# Mutating an antibody Fv against a Tir chaperone family protein

The target, a Tir chaperone family protein from Chromobacterium: MPPAAARGRLLFPHPKRKTMPTPFQHAVAELCQSLSLTPPEQMDDSLFTLQVGEHAVHLSEQPARQLLMFCCLSPQQAQADASPLRQNLFSDDPLKPVIGQSAHSQDWVLWNRQPLAHCDAAALQRQLERISDCADLYCNAPEPATPSFAPQALRQQHARLHC

The starting Fv: VH: QVQLVQSGAEVKKPGASVKVSCKASGYTDMTAQYHWVRQAPGQGLEWMGYIRIFLEEIKYNEKFRGKATMTSDTSASTAYMELSSLRSDDTAVYYCARNTGEKYYIGYWGQGTTVTVSS VL: DIVMTQSPSTLSASVGDRVTITCKASQDVYDWVAWYQQKPGKAPKLLISDASTLQSGVPSRFSGSGSGTEFTLTISSLQPDDFATYFCQQYDDYPYTFGQGTKLEIK

Predicted starting complex, target first:
């Protein structure tokens, strides 16, 4: 029901602004511009939230000089048979989301992180896309196919990790 | 429903310290701000600062920096505020409070913790 | 710090009266103002957010208006349950600040 054009809309339309933009605030403003969103006139210096499809993606500078993105999935959204252990294997993709769960909530948390330095709008878009794509897939992930002998082409496709 | 339950009243001597707790129940938002607000007897409300438990983000009102120390226990969904070097003018009710949803305004309040500092 | 100045400090009124409480900010706070009701021995209760948005469960006789530097809370027909202290609060910039309060008393 929300149209595709509603992806990436602002959830905190009146973020606070105090002085000169921080590097975090500058990065968020560039991301908004690249997504054709109106940059907020006032921005929180620590947290920013985008609605991407059905998911709220939160952006924060945590720890200092690192850009954290995360998305919370309710227990009803996450598939019971999804395996965080498989998702959390090492990868050549430094933006591959990690799945965690808060010790005091039932929510699943998808997150990734990259250095804020030299982070242009394209890098931020890639980080955001990894989170949103994983969130979509994780909520709708099919059961893995039963392993079998496979032609070389099928093996290449099957080597992709499911989220 | 979000509920904030605070620790019980405390009576302390000048120079002591006190640690007030605020346990959150109900839906927990990882971006939630847990505010501390004080009210001296017969006086208005003073914002002391907030903590975002899961992001380790703390913002102090500079008036209370050094007097108040905010911490949290993420596994217990509990925020803490410690007041040090207590004086008689630290006597007040201390409220914890939480912002509403994804908004910055405060909508949920604990019952308050009375701290009395007397010799 | 942004100073929020309420007027009046004390207001005497009768049941059925229309009352208005004013809050003035020392700088532009846009519409980022909340109003709270507090009864003796109780925590504050949120009535109005974003200057004019009535919270769920709050009677429709309460309303808020204003933007920028001047804000009002209005009770259109005062009821016995409305005798309390009222606070405005800005959340535009840190530190968040409250008005000094308006005590609404029965005449």
């Amino acid at each position: 029901m929300p149209p595709a054009a509603a992806r990436g809309r602002l959830l905190f339309p009146h973020p606070k602004r105090k002085t000169m933009p921080t590097p975090f605030q500058h990065a968020v403003a560039e991301l908004c511009q690249s997504l054709s969103l109106t940059p907020p006139e006032q921005m929180d210096d620590s947290l920013f939230t985008l609605q991407v499809g059905e998911h709220a993606v939160h952006l924060s500078e945590q720890p200092a000089r690192q850009l954290l993105m995360f998305c919370c999935l309710s227990p009803q959204q996450a598939q019971a048979d999804a395996s965080p252990l498989r998702q959390n294997l090492f990868s050549d993709d430094p933006l591959k989301p990690v799945i965690g769960q808060s010790a005091h909530s039932q929510d699943w948390v998808l997150w990734n992180r990259q250095p804020l330095a030299h982070c242009d709008a394209a890098a931020l878009q890639r980080q955001l896309e990894r989170i949103s794509d994983c969130a979509d897939l994780y909520c709708n992930a099919p059961e893995p196919a039963t392993p079998s002998f496979a032609p070389q082409a099928l093996r290449q496709q099957h080597a992709r990790l499911h989220c | 429903q979000v509920q904030l339950v605070q620790s019980g009243a405390e009576v302390k001597k000048p120079g002591a310290s006190v640690k007030v707790s605020c346990k959150a129940s109900g839906y927990t938002d990882m971006t939630a701000q847990y505010h501390w607000v004080r009210q001296a007897p017969g006086q208005g409300l003073e914002w002391m600062g907030y903590i975002r438990i899961f992001l380790e983000e703390i913002k102090y009102n500079e008036k209370f920096r050094g007097k108040a120390t905010m911490t949290s226990d993420t596994s217990a969904s509990t925020a803490y505020m410690e007041l040090s070097s207590l004086r008689s003018d630290d006597t007040a009710v201390y409220y914890c409070a939480r912002n509403t949803g994804e908004k910055y305004y405060i909508g949920y309040w604990g019952q308050g913790t009375t701290v009395t500092v007397s010799s | 710090d942004i100073v929020m100045t309420q007027s009046p400090s004390t207001l005497s009124a009768s049941v059925g009266d229309r009352v208005t409480i004013t809050c003035k900010a020392s700088q532009d706070v846009y519409d980022w103002v909340a109003w709270y009701q507090q009864k003796p021995g109780k925590a504050p209760k949120l009535l109005i957010s974003d200057a004019s948005t009535l919270q769920s469960g709050v009677p429709s006789r309460f309303s808020g208006s204003g933007s920028g530097t001047e804000f009002t809370l209005t009770i259109s027909s005062l009821q016995p349950d409305d005798f309390a202290t009222y606070f405005c609060q800005q959340y535009d910039d840190y530190p968040y600040t409250f008005g000094q309060g308006t005590k609404l008393e029965i005449k």

The site combines target strands bearing Leu47, Phe70 and Val109 with loops that include an acidic stretch from Glu41 to Asp45. Antibody residues are marked heavy or light and numbered sequentially along each chain. All structures, and all judgments of stronger, weaker or unchanged binding, are computed rather than measured.

## Heavy Met30→Tyr

Can heavy Met30→Tyr be regarded as beneficial? Yes, it is predicted to strengthen binding, and it becomes the running best.

In CDR-H1, methionine rests against target Phe70, Cys72 and Val109. Tyrosine keeps the first two contacts and hydrogen-bonds to target Ser105 and Asp107, while a shift in pose brings heavy Phe54 onto target Phe70 and Val109. A ring tipped with a hydroxyl plausibly suits this hydrophobic patch with its polar rim.

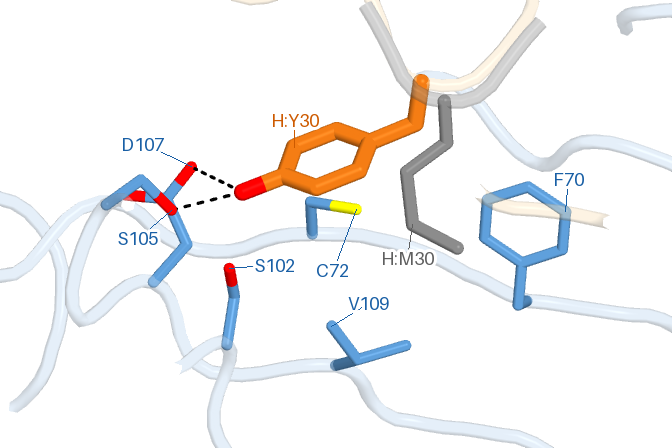
Heavy Met30→Tyr, with the old side chain gray, the new one orange, and target residues including Phe70, Ser105 and Asp107 blue. These views use one predicted model apiece and draw its polar contacts as dashes; the description keeps to bonds found in a majority of the models.

## Heavy Arg52→Val

What's the verdict on heavy Arg52→Val? Unfavorable: weaker predicted binding.

This CDR-H2 arginine forms a salt bridge with target Asp44, hydrogen-bonds to Ser46 and lies against Leu47. Valine only grazes Leu47, and the pose shifts. It probably lacks both the reach and the charge for this acidic loop.

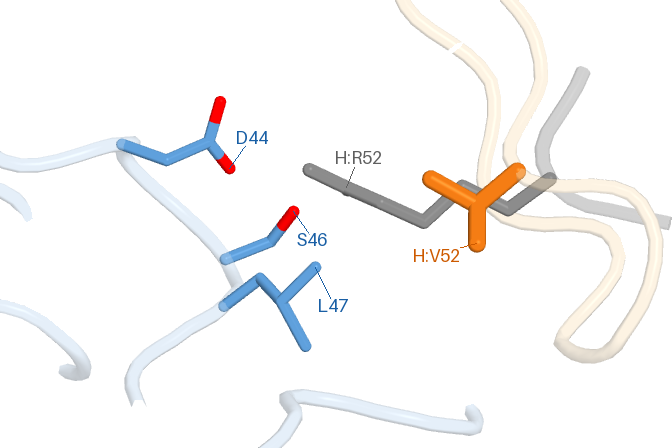
Heavy Arg52→Val beside target Asp44, Ser46 and Leu47.

## Heavy Gly101→Ser

Suppose someone swaps in heavy Gly101→Ser. Is that an upgrade? No, the prediction is more of a wash.

Neither residue at this CDR-H3 position holds a steady contact with the target. The pose shifts, trading contacts with target Gln42 for others with Phe12 and Pro15, which may balance out. Glycine stays.

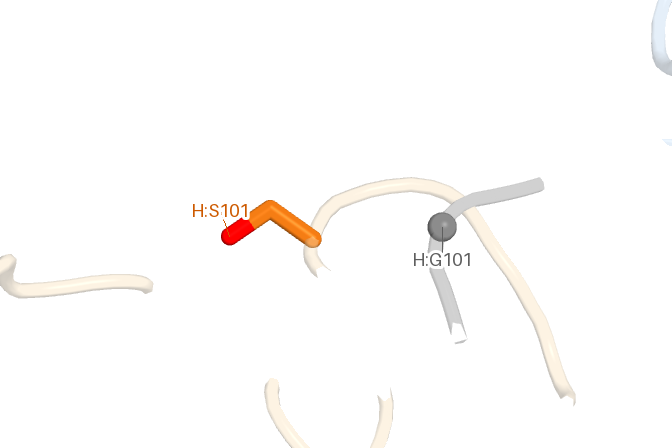
Heavy Gly101→Ser, with no target residue near enough to draw.

## Heavy Tyr104→Leu

Can heavy Tyr104→Leu be counted as beneficial? Yes, modelled binding improves, and leucine joins the running best.

Both side chains lean from CDR-H3 onto target Gln42 and Asp44, so the contacts alone do not explain the gain. The pose shifts, and the smaller leucine may let the surfaces settle together more comfortably.

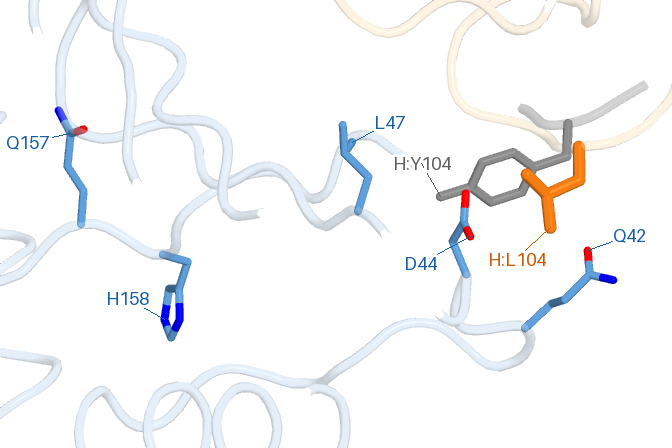
Heavy Tyr104→Leu near target Gln42, Asp44 and Leu47.

## Heavy Gln33→Arg and light Asp31→Lys

What's the verdict on heavy Gln33→Arg with light Asp31→Lys? Favorable: stronger predicted binding, and both mutations are carried forward.

In CDR-H1, glutamine only brushes target Asp44, whereas arginine forms salt bridges with Asp44 and Asp45. In CDR-L1, an aspartate with no steady partner becomes a lysine paired with target Glu41. Light Tyr30 and Tyr94 gain hydrogen bonds, though heavy Lys59 loses its bridge to target Asp45. Added positive charge probably complements the acidic loop, but neither mutation can be credited alone.

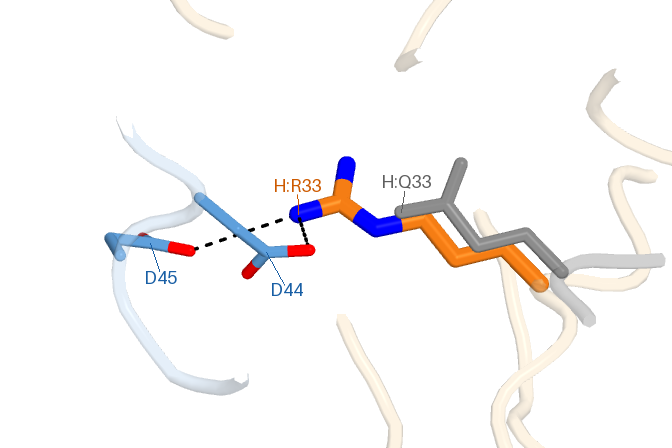
Heavy Gln33→Arg beside target Asp44 and Asp45.

## Heavy Thr31→Val and heavy Arg33→Gln

Suppose heavy Thr31→Val and heavy Arg33→Gln go in together. Is that an upgrade? No, computed binding is about the same, and neither is kept.

In CDR-H1, valine sits against target Leu47 and His58 as the similarly shaped threonine does. Glutamine gives up the bridges to target Asp44 and Asp45, while heavy Lys59 regains its bridge to Asp45. Either the arginine matters less than its contacts suggest, or the valine offsets its loss.

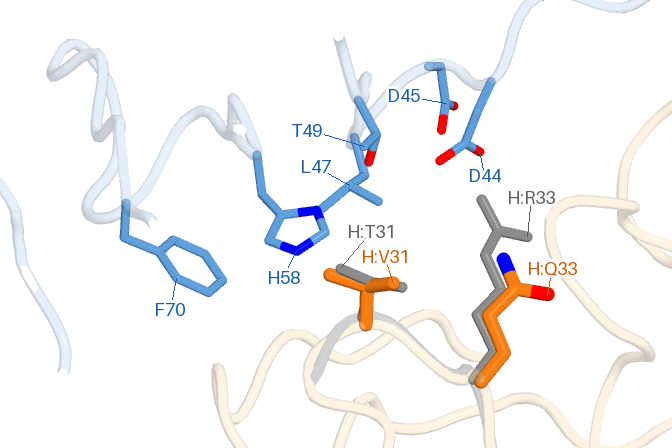
Heavy Thr31→Val and Arg33→Gln near target Asp44, Asp45, Leu47 and His58.

## Heavy Leu55→Ile

Can heavy Leu55→Ile be regarded as beneficial? No, it is predicted to be inconsequential, so leucine stays.

Both isomers touch target Phe70 from CDR-H2 and keep a backbone hydrogen bond with Gln62. Moving the branch point of a compact hydrophobic side chain appears to be tolerated here.

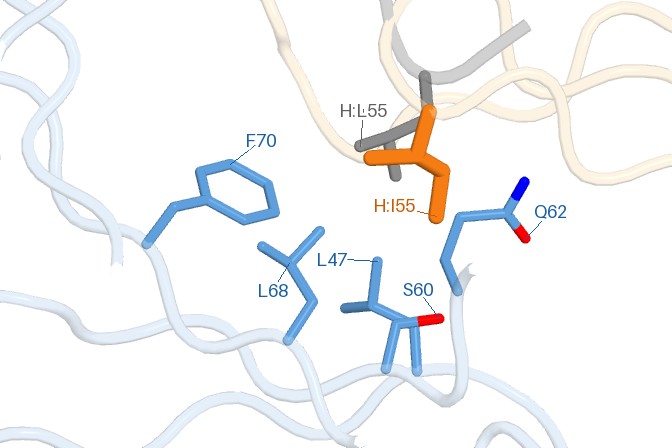
Heavy Leu55→Ile near target Gln62, Leu68 and Phe70.

## Heavy Leu104→Asp

What's the verdict on heavy Leu104→Asp? Unfavorable: far weaker predicted binding.

Leucine nestles against target Gln42 and Asp44, but aspartate makes no lasting contact, and light Tyr94 also lets go of target Asp45. A carboxylate is probably repelled by the acidic loop and costly to strip of water.

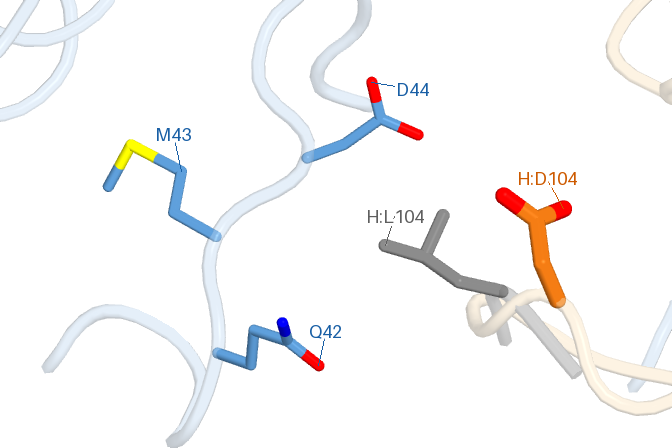
Heavy Leu104→Asp beside target Gln42, Met43 and Asp44.

## Heavy Leu55→Tyr

Suppose someone swaps in heavy Leu55→Tyr. Is that an upgrade? No, it is a predicted downgrade.

Tyrosine still meets target Phe70 and adds a hydrogen bond to Ser60, but loses the backbone bond with Gln62. Neighboring heavy Phe54 also comes off target Phe70. The larger ring seems to disturb more than its new bond repays.

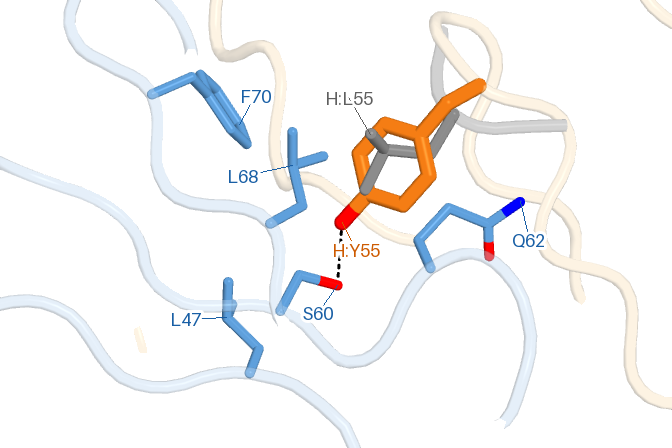
Heavy Leu55→Tyr near target Ser60, Gln62 and Phe70.

## Light Trp32→His

Can light Trp32→His be considered beneficial? No, it is highly detrimental to modelled binding.

This CDR-L1 tryptophan spans target Glu41 and Gln42, while histidine reaches only Gln42. The smaller, more polar ring presumably covers less of the loop, although the lost contact hardly explains so large a drop.

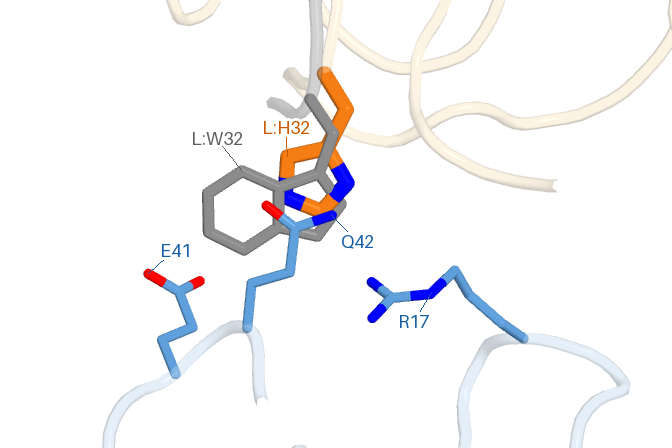
Light Trp32→His near target Arg17, Glu41 and Gln42.

## Heavy Glu57→Met

What's the verdict on heavy Glu57→Met? Indifferent: no real change in predicted binding, so glutamate stays.

In CDR-H2, glutamate hydrogen-bonds to target Ser46 but lies near the like charge of Asp45. Methionine simply rests against Ser46. Relief from repulsion may cancel the loss of the hydrogen bond.

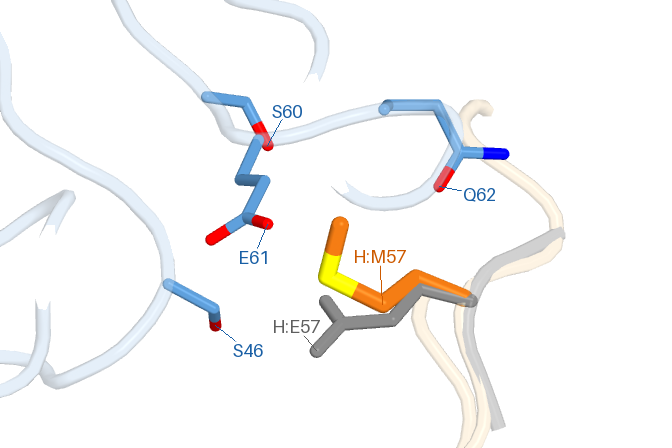
Heavy Glu57→Met near target Ser46, Ser60, Glu61 and Gln62.

## Heavy Phe54→Tyr

Suppose heavy Phe54→Tyr goes in. Is that an upgrade? No, it is computed to be a downgrade.

The CDR-H2 phenylalanine presses against target Phe70 and Val109. Tyrosine leaves both and only skims His104. Its hydroxyl may be hard to accommodate on this nonpolar surface, displacing the whole ring.

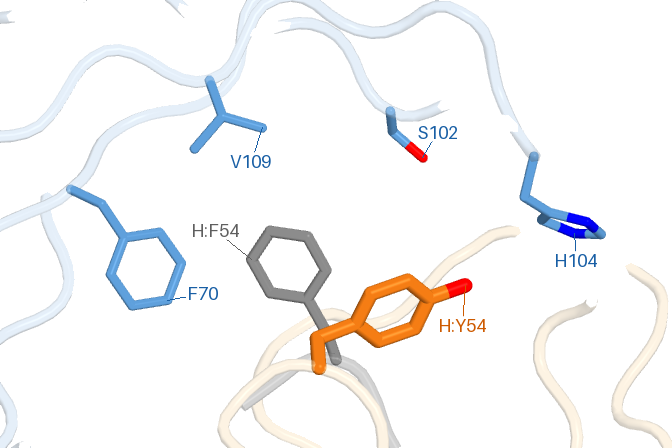
Heavy Phe54→Tyr near target Phe70, His104 and Val109.

## Light Tyr30→Asn

Can light Tyr30→Asn be regarded as beneficial? No, it is predicted to be detrimental.

From CDR-L1, tyrosine lies against target His14 and Glu41 and hydrogen-bonds to the latter. Asparagine holds neither, and light Tyr94 loses touch with target Asp45. Asparagine can form hydrogen bonds too, but is probably too short to do so here.

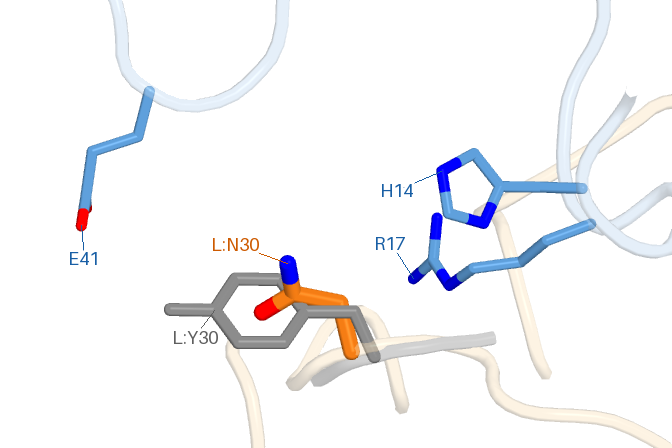
Light Tyr30→Asn near target His14, Arg17 and Glu41.

## Heavy Arg33→Tyr and heavy Leu104→Tyr

What's the verdict on heavy Arg33→Tyr with heavy Leu104→Tyr? Unfavorable: much weaker computed binding.

Heavy Tyr33 offers a hydrogen bond to target Asp44 in place of arginine's salt bridges, and heavy Tyr104 keeps target Gln42 but loses Asp44. The pose shifts, and the bridge from heavy Arg52 to target Asp44 breaks. Leucine has already outperformed tyrosine at heavy 104, so that reversal likely contributes, and the two rings together may crowd the loop.

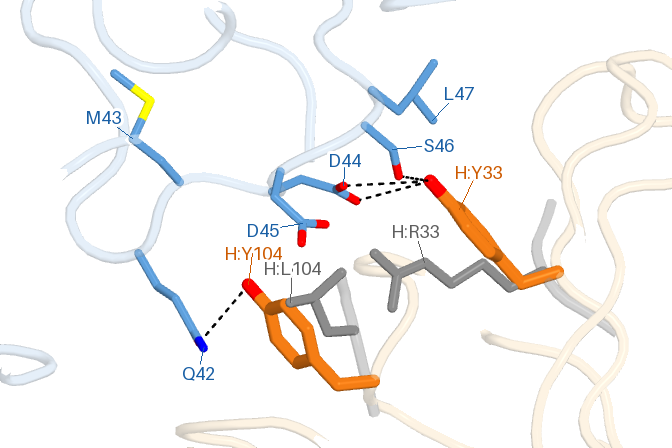
Heavy Arg33→Tyr and Leu104→Tyr along target Gln42 to Leu47.

## Light Trp32→Leu

Suppose someone swaps in light Trp32→Leu. Is that an upgrade? No, predicted binding falls.

Like histidine, leucine keeps target Gln42 and loses Glu41. Light Tyr91 also loses its backbone hydrogen bond with target Gln42. The penalty is milder than with histidine, but hydrophobicity alone apparently cannot replace tryptophan's broad face.

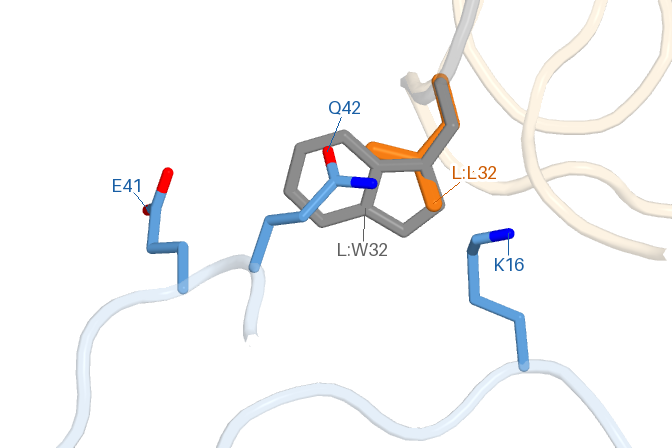
Light Trp32→Leu near target Lys16, Glu41 and Gln42.

## Heavy Leu104→Lys and light Asp92→Ser

Can heavy Leu104→Lys with light Asp92→Ser be counted as beneficial? No, the pair weakens modelled binding.

Despite its positive charge, lysine loses leucine's contact with target Asp44 and keeps only Gln42. In CDR-L3, aspartate grazes target Gln42, and serine grazes Gln42 and Lys16. Heavy Arg33 and light Tyr94 both disengage from target Asp45. The mutations cannot be judged separately, but making the antibody more positive does not seem sufficient.

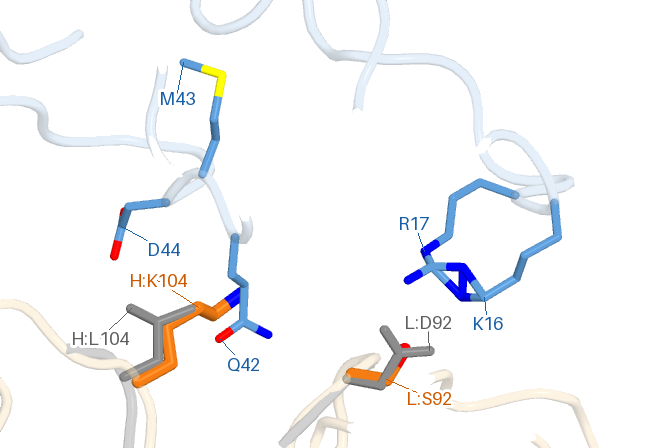
Heavy Leu104→Lys and light Asp92→Ser near target Lys16, Gln42 and Asp44.

## Heavy Phe54→Ile

What's the verdict on heavy Phe54→Ile? Unfavorable: binding is expected to weaken.

Isoleucine loses phenylalanine's hold on target Phe70 and Val109 and finds no steady replacement. Taken with the tyrosine result, this suggests that the position needs both the reach of a ring and a nonpolar tip.

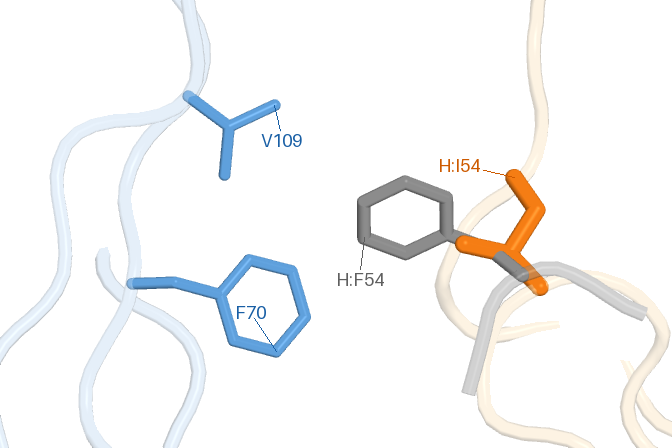
Heavy Phe54→Ile beside target Phe70 and Val109.

## The design and its target

The overall best carries heavy Met30→Tyr, Gln33→Arg and Tyr104→Leu, plus light Asp31→Lys. It is predicted to bind far better than the start, with a confidently modelled interface.

Its sequence: VH: QVQLVQSGAEVKKPGASVKVSCKASGYTDYTARYHWVRQAPGQGLEWMGYIRIFLEEIKYNEKFRGKATMTSDTSASTAYMELSSLRSDDTAVYYCARNTGEKLYIGYWGQGTTVTVSS VL: DIVMTQSPSTLSASVGDRVTITCKASQDVYKWVAWYQQKPGKAPKLLISDASTLQSGVPSRFSGSGSGTEFTLTISSLQPDDFATYFCQQYDDYPYTFGQGTKLEIK

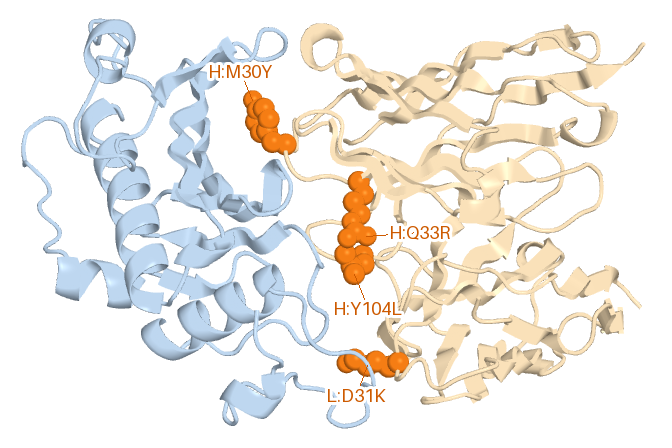
The whole complex, with the target pale blue, the antibody pale orange and the side chains that differ from the start as orange spheres.

Around target Phe70, the predictions favor tyrosine at heavy 30 to reach the polar rim, phenylalanine at heavy 54, and leucine or isoleucine at heavy 55. Along the acidic loop, they favor arginine at heavy 52, compact nonpolar leucine at heavy 104, and the large aromatics light Tyr30 and Trp32. Heavy Arg33 and light Lys31 are favored as a pair, though the arginine may be dispensable. Heavy 57 tolerates methionine, and heavy 101 tolerates serine.

The same predictions argue against tyrosine at heavy 54 or 55, against smaller side chains at heavy 52 and 54 or light 30 and 32, and against charge at heavy 104, most clearly aspartate.